# A minibinder against a bacterial VOC domain-containing protein

Target sequence: MSASVDPIPEGRHGVIPYIAVAGGVAAIDFYKKAFGATEVFSMQEPGGRIGHAELLIGGNPFYLSDEFPEMDVRGPLAVGGTPVMLHLYVEDVDAVVQRAVGEGATILRPVEDQFYGDRGGKVRDPFGHVWWIATHKEDVSPEELRLRAERLFGGA

Starting binder, 94 residues: MSEEDKLLEEGLKELKKATSDPKMKKEFDRNYSRISGGLSWFIERAFLLADDDGEIELEKMTVSNPEDGKPKLIIRIKATKKGKKWKLTIEAEQ

Structure prediction before any mutation:
Amino acid sequence: MSASVDPIPEGRHGVIPYIAVAGGVAAIDFYKKAFGATEVFSMQEPGGRIGHAELLIGGNPFYLSDEFPEMDVRGPLAVGGTPVMLHLYVEDVDAVVQRAVGEGATILRPVEDQFYGDRGGKVRDPFGHVWWIATHKEDVSPEELRLRAERLFGGA
Amino acid sequence: MSEEDKLLEEGLKELKKATSDPKMKKEFDRNYSRISGGLSWFIERAFLLADDDGEIELEKMTVSNPEDGKPKLIIRIKATKKGKKWKLTIEAEQ
């Protein structure tokens, strides 16, 4: 029995998003400016097409590539949408959403306080990926949560 | 051994030579799976896309410091095809 390698490399356990974008260099720049991403590794063709990139967003691995239709790699803009929403907690959701919009994102849901203790909103980035951005503001007990839900959705 | 496998073996030798400087070697060793995977990917694409003799442009691989995003190692690869023979040129810098 060999124990020479760790089957799950350090820092890469769990689910890692791997997205496709039209314009990988621009996307890396967007994620850096809007979400504070840092680059770990990238592989770039002449003319800027990204074959593979590894970022950290919020300290977690986040991968991307450009579109490669010849290899059936297509992003949301090419397929007409995405069923995936990426959830990102940040220290200041108002500031992050403002930066994302300044870099070309579109607001899908305005930032608001939610009854469950988060302040959050939804954006679509310039490459068609959808993000729920939130700041945790309050630890709401299960009892208080039930009371709030009852007040919001119950009665008439 | 396939022509792609032969070129990959040659490319790995050239990568080691290009990164033999101790500071480069440290980063190369830490990122071996990423860099070797990138070379393999580039070779596969070169064989897929090349019809005629000529030069297929460099893949730039960048290893960066995750704390500030600054590059620590940059590797450029160029493949030249003459007939059935391929040659790789690999350069590294910090």
């Amino acid at each position: 029995m060999s124990a020479s390698v760790d089957p799950i490399p350090e820092g890469r356990h769990g689910v890692i998003p791997y997205i496709a974008v039209a314009g990988g260099v621009a996307a890396i720049d967007f994620y850096k400016k809007a979400f504070g991403a840092t680059e770990v590794f990238s592989m770039q063709e002449p003319g800027g097409r990204i074959g593979h990139a590894e970022l950290l967003i919020g300290g977690n691995p986040f991968y991307l590539s450009d579109e490669f239709p010849e290899m059936d790699v297509r992003g949301p803009l090419a397929v007409g949408g995405t069923p995936v929403m990426l959830h990102l907690y940040v220290e200041d959701v108002d500031a992050v959403v403002q930066r994302a919009v300044g870099e070309g994102a579109t607001i899908l849901r305005p930032v608001e306080d939610q009854f469950y203790g988060d302040r959050g909103g939804k954006v679509r980035d310039p490459f068609g990926h959808v993000w729920w951005i939130a700041t945790h503001k309050e630890d709401v007990s299960p009892e208080e949560l039930r009371l709030r839900a009852e007040r919001l959705f119950g009665g008439a | 051994m396939s022509e792609e496998d032969k070129l990959l073996e040659e490319g790995l030798k050239e990568l080691k030579k290009a990164t033999s400087d101790p500071k480069m070697k440290k980063e190369f060793d830490r990122n071996y799976s990423r860099i070797s995977g990138g070379l393999s990917w580039f070779i596969e694409r070169a064989f897929l896309l090349a019809d005629d003799d000529g030069e297929i442009e460099l893949e730039k691989m960048t290893v960066s410091n995750p704390e500030d995003g600054k590059p620590k190692l940059i590797i450029r690869i160029k493949a030249t095809k003459k007939g059935k023979k391929w040659k790789l040129t690999i350069e590294a810098e910090q």

The site centred on the target's strand T38–Q44, with E54 and the loop residues R12, E45 and F68–M71 nearby. The binder's second strand paired with that strand through backbone hydrogen bonds, while its second helix presented R34, W41 and R45. Below, residues belong to the binder unless assigned to the target. All structures and outcomes were computed, and none was measured.

## The second helix and the paired strand

The first mutant combined R45V, K60N and E67H. R45 had formed salt bridges with target E45 and E70 and rested on target F68; K60 bonded through its backbone to target Q44, and E67 grazed target T38. Predicted binding was far weaker. Positions 60 and 67 kept their contacts, but valine made no lasting ones, so the lost salt bridges were the likeliest cause.

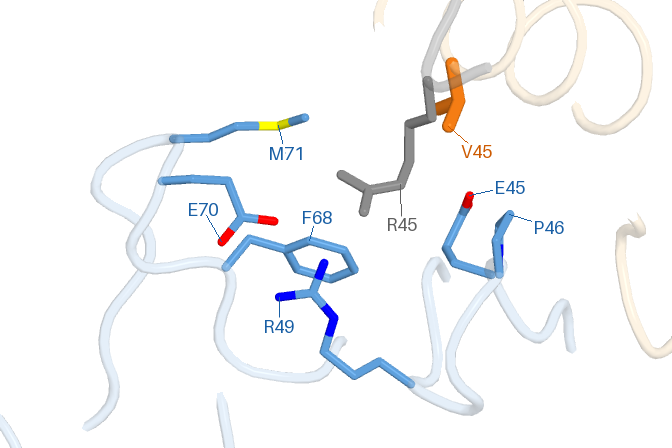
R45V near target E45, F68 and E70, with the old side chain gray, the new one orange and target residues blue. Dashes in these pictures mark polar contacts in a single prediction; the text follows the consensus of the predictions, so the two can differ.

M61T shortened a side chain lying against target F41 and M43. It scored far below the starting design. Threonine still reached F41 but not M43, which binder E59 now touched instead. This hydrophobic patch probably needed methionine's length.

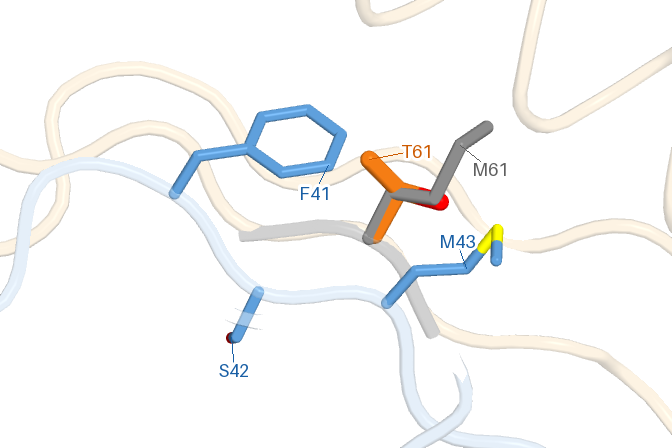
M61T beside target F41, S42 and M43.

F42N replaced a helix residue with no persistent target contact. The mutation was predicted to improve binding and was carried forward. Asparagine only brushed target M43, but its neighbours shifted: E59 gained target M43 and Q44, W41 exchanged target G51 and F68 for M71, and R45 left F68. The benefit was probably indirect, through this repacking.

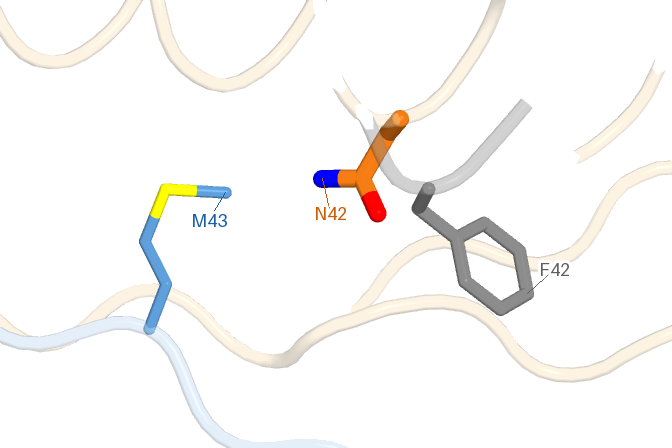
F42N with target M43.

Next came L48P, E59Q and K60E. L48 had grazed target M71, E59 lay against target M43, Q44 and E45, and K60 bonded to the Q44 backbone. The mutant was inferior by the score to the F42N design. Positions 59 and 60 retained their partners, while proline lost the light contact. It may also have distorted the helix, though its effect was not isolated.

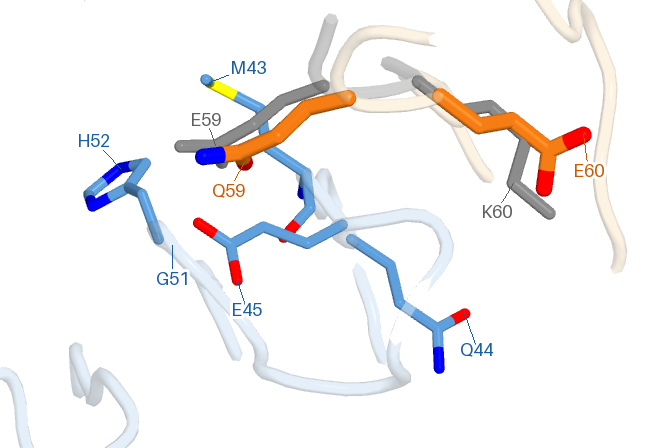
E59Q and K60E near target M43, Q44 and E45.

R34N, I35Q and L48F all fell in the helix. R34 had packed against target F41 and formed a salt bridge with target E54, despite the like charge of target R12 nearby; I35 and L48 lightly touched target F41 and M71, respectively. Together they were predicted to impair binding severely, and the binder could not be placed reliably. Losing arginine's reach and charge was a plausible, unproven cause.

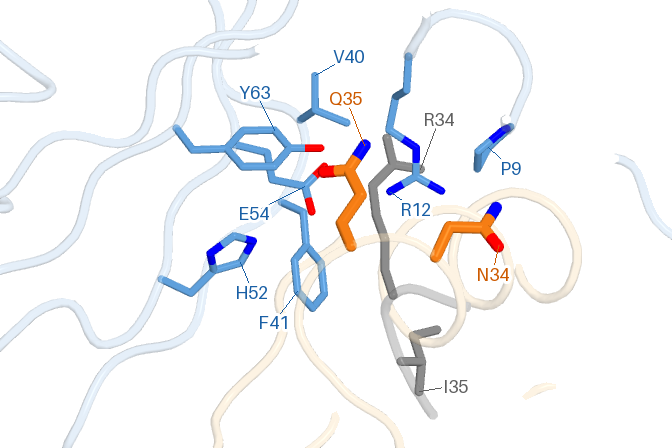
R34N and I35Q, overlaid on the earlier design's pose, near target R12, F41 and E54.

## The loop after the strand and the contact with target R12

E67K reversed the charge of a residue that skimmed target T38. It was predicted to be harmless but no help, and was not kept. Lysine touched T38 just as faintly, suggesting that charge mattered little here.

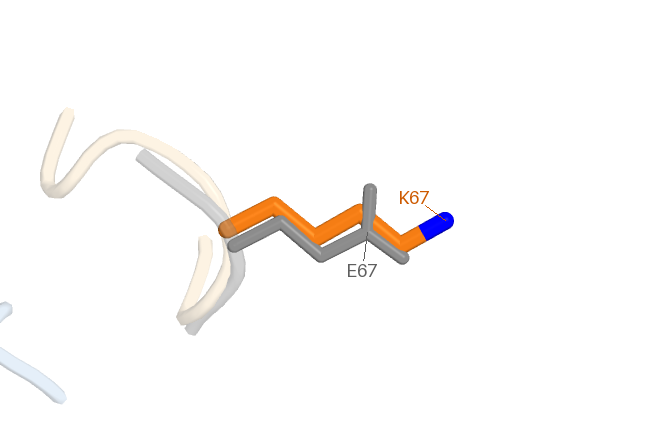
E67K, with no target residue close enough to draw.

N65T changed a loop residue in marginal contact with target E39. It scored below the best design so far. Threonine made the same faint contact, so the interface offered no explanation; its branched side chain may have suited the loop's shape less well.

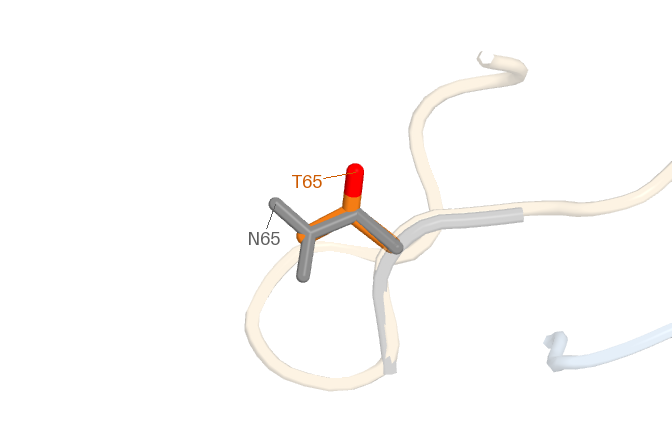
N65T, with no target residue within drawing range.

S33D, N65D and D68T were tried together. S33 had hydrogen-bonded to target R12, while N65 and D68 grazed target E39 and T38, respectively. Predicted binding was stronger, and all three were carried forward alongside F42N. D33 formed a salt bridge with R12, and the loop contacts stayed slight. The new charge pair was the most evident explanation, although it was never tested alone.

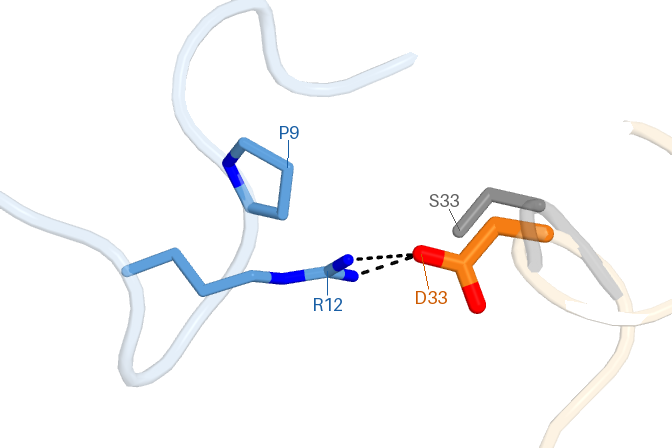
S33D with target P9 and R12.

## Around target F41 and M43

E59F, M61N and T62N altered the start of the paired strand. E59 had covered target M43–E45, M61 sat on target F41 and M43, and T62 bonded to the target S42 backbone. This mutant scored far below the best design so far. The backbone bond survived, but F59 touched only M43, N61 touched only F41, and S64 lost its packing on target V40. R45 regained target F68 and E70. As with M61T, poorer coverage of the hydrophobic patch probably contributed.

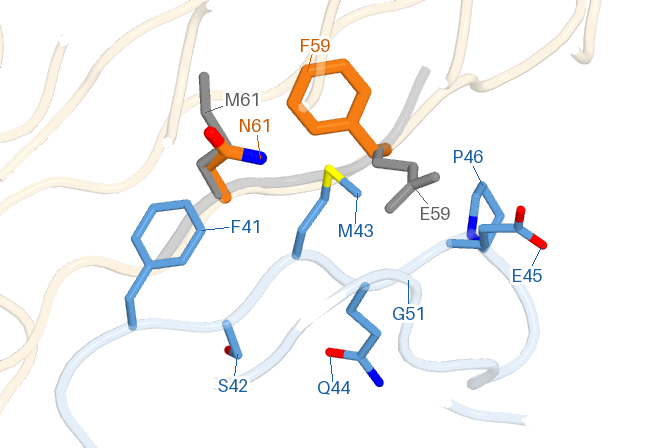
E59F and M61N along target F41 through P46.

L48A trimmed a residue that by then had no stable target contact. Predicted binding was essentially unchanged, and leucine stayed. Alanine made no lasting contact either, and its compatibility with helices may explain why it was tolerated.

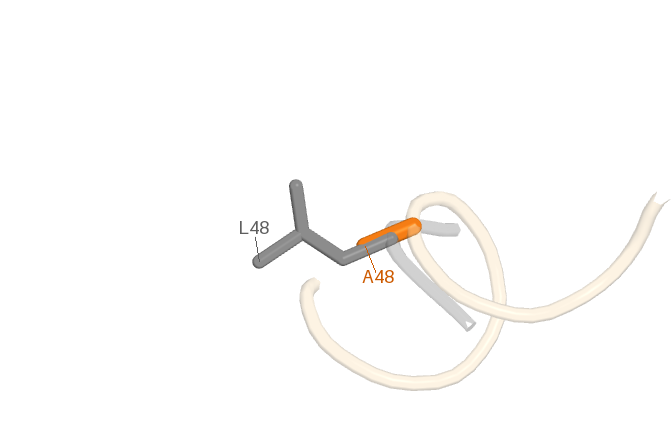
L48A, with no target residue near enough to show.

Another mutant carried R34K, N42D and E59L. R34 had engaged target F41 and E54, N42 brushed target M43, and E59 lay along target M43–E45. The combination was predicted to be very harmful, and no trustworthy binding arrangement emerged. Lysine preserved the charge but lacked arginine's flat, hydrogen-bonding head. That may have mattered, though either accompanying mutation could have been responsible.

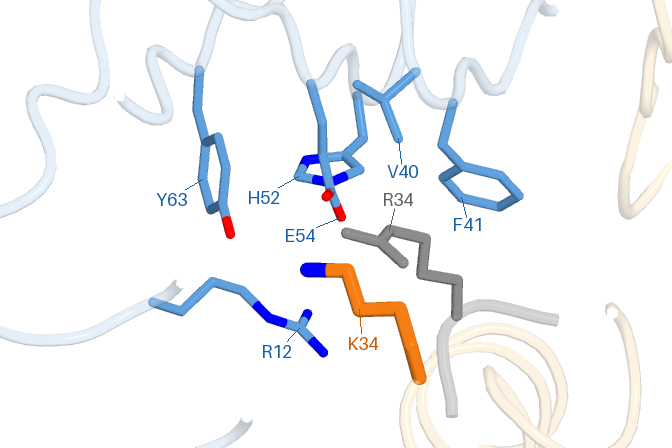
R34K, superimposed on the earlier design's pose, with target R12, F41 and E54.

N42Y put an aromatic ring where asparagine had grazed target M43. By the score, it was inferior to the best design so far. Tyrosine found no steady partner, and R45 returned to target F68 and E70, as with the original phenylalanine. A bulky ring here seemed to encourage a less favorable arrangement of its neighbours.

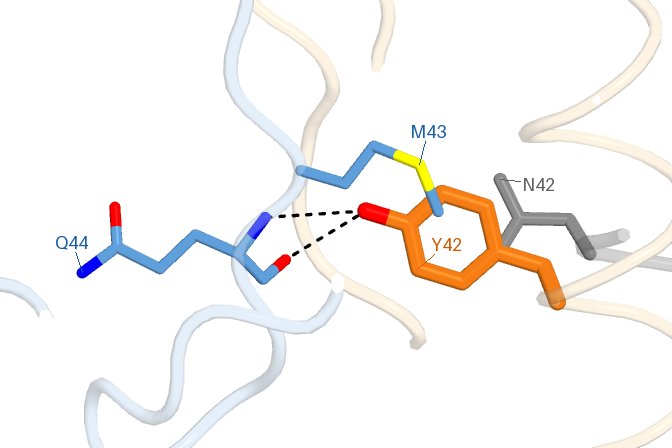
N42Y near target M43 and Q44.

E59I replaced the glutamate lying along target M43, Q44 and E45, close to the last one's like charge. The mutation was predicted to impair binding. Isoleucine touched only M43, and S64 lost its packing on target V40. A long polar side chain apparently suited this edge well enough to outweigh any repulsion.

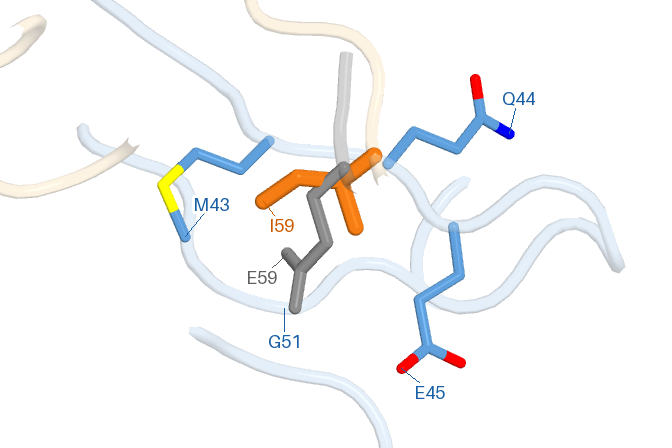
E59I beside target M43, Q44 and E45.

## The two ends of the site

R45L, K60E and S64D came next. R45 had a salt bridge with target E45 and packed on target M71; K60 and S64 made backbone bonds to target Q44 and V40, with S64 also packing on V40. Predicted binding fell sharply. The backbone bonds held, but leucine lost arginine's contacts, as valine had, and D64 lay against the negative target E39. Both the missing salt bridge and the new repulsion could have contributed.

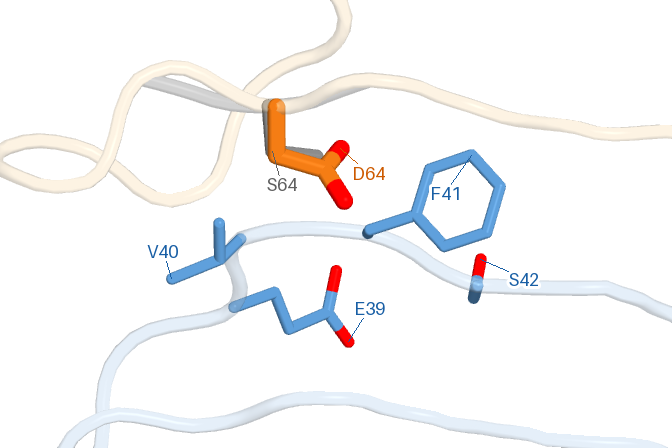
S64D near target E39, V40 and F41.

D33H, V63S and D65E changed the salt-bridge partner of target R12, a valine resting on target F41, and a loop residue skimming target E39. The mutant scored far below the best design so far. Histidine made no lasting contact, serine only grazed target V40 and F41, and E65 still skimmed E39. R45's renewed contacts with target F68 and E70 evidently did not offset the lost charge pair and hydrophobic packing.

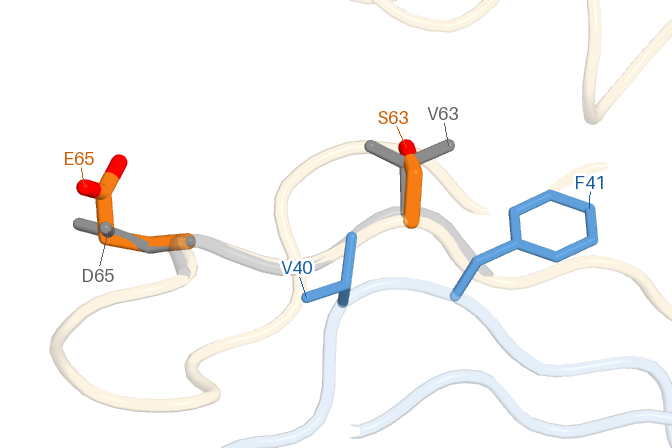
V63S and D65E with target V40 and F41.

## What this target wants from a binder

The best design overall carried S33D, F42N, N65D and D68T. It scored far above the start, with a confidently predicted interface.

Final sequence: MSEEDKLLEEGLKELKKATSDPKMKKEFDRNYDRISGGLSWNIERAFLLADDDGEIELEKMTVSDPETGKPKLIIRIKATKKGKKWKLTIEAEQ

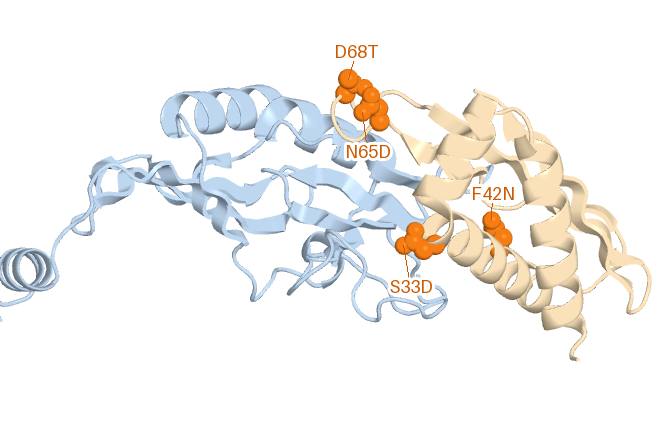
The final complex, with the target pale blue, the binder pale orange and side chains that differ from the start as orange spheres.

The predictions favor a strand whose residues 60, 62 and 64 pair with the backbone of target Q44, S42 and V40. Hydrophobic side chains should cover target F41 and M43: a long methionine at 61, valine at 63 and tryptophan at 41, though the last was never varied. Around them, the predictions favor aspartate at 33 for target R12, arginine at 34 for target E54 and F41, and arginine at 45 for target E45. These charge preferences, like that for V63, rest on combined mutations.

Single mutations support a long polar glutamate at 59 and a small polar asparagine at 42. The predictions argue against short polar residues at 61, isoleucine at 59, aromatic rings at 42 and threonine at 65, and less certainly against proline at 48 or an acid at 64 beside target E39. Positions 48 and 67 otherwise appeared tolerant, accepting alanine and lysine, respectively.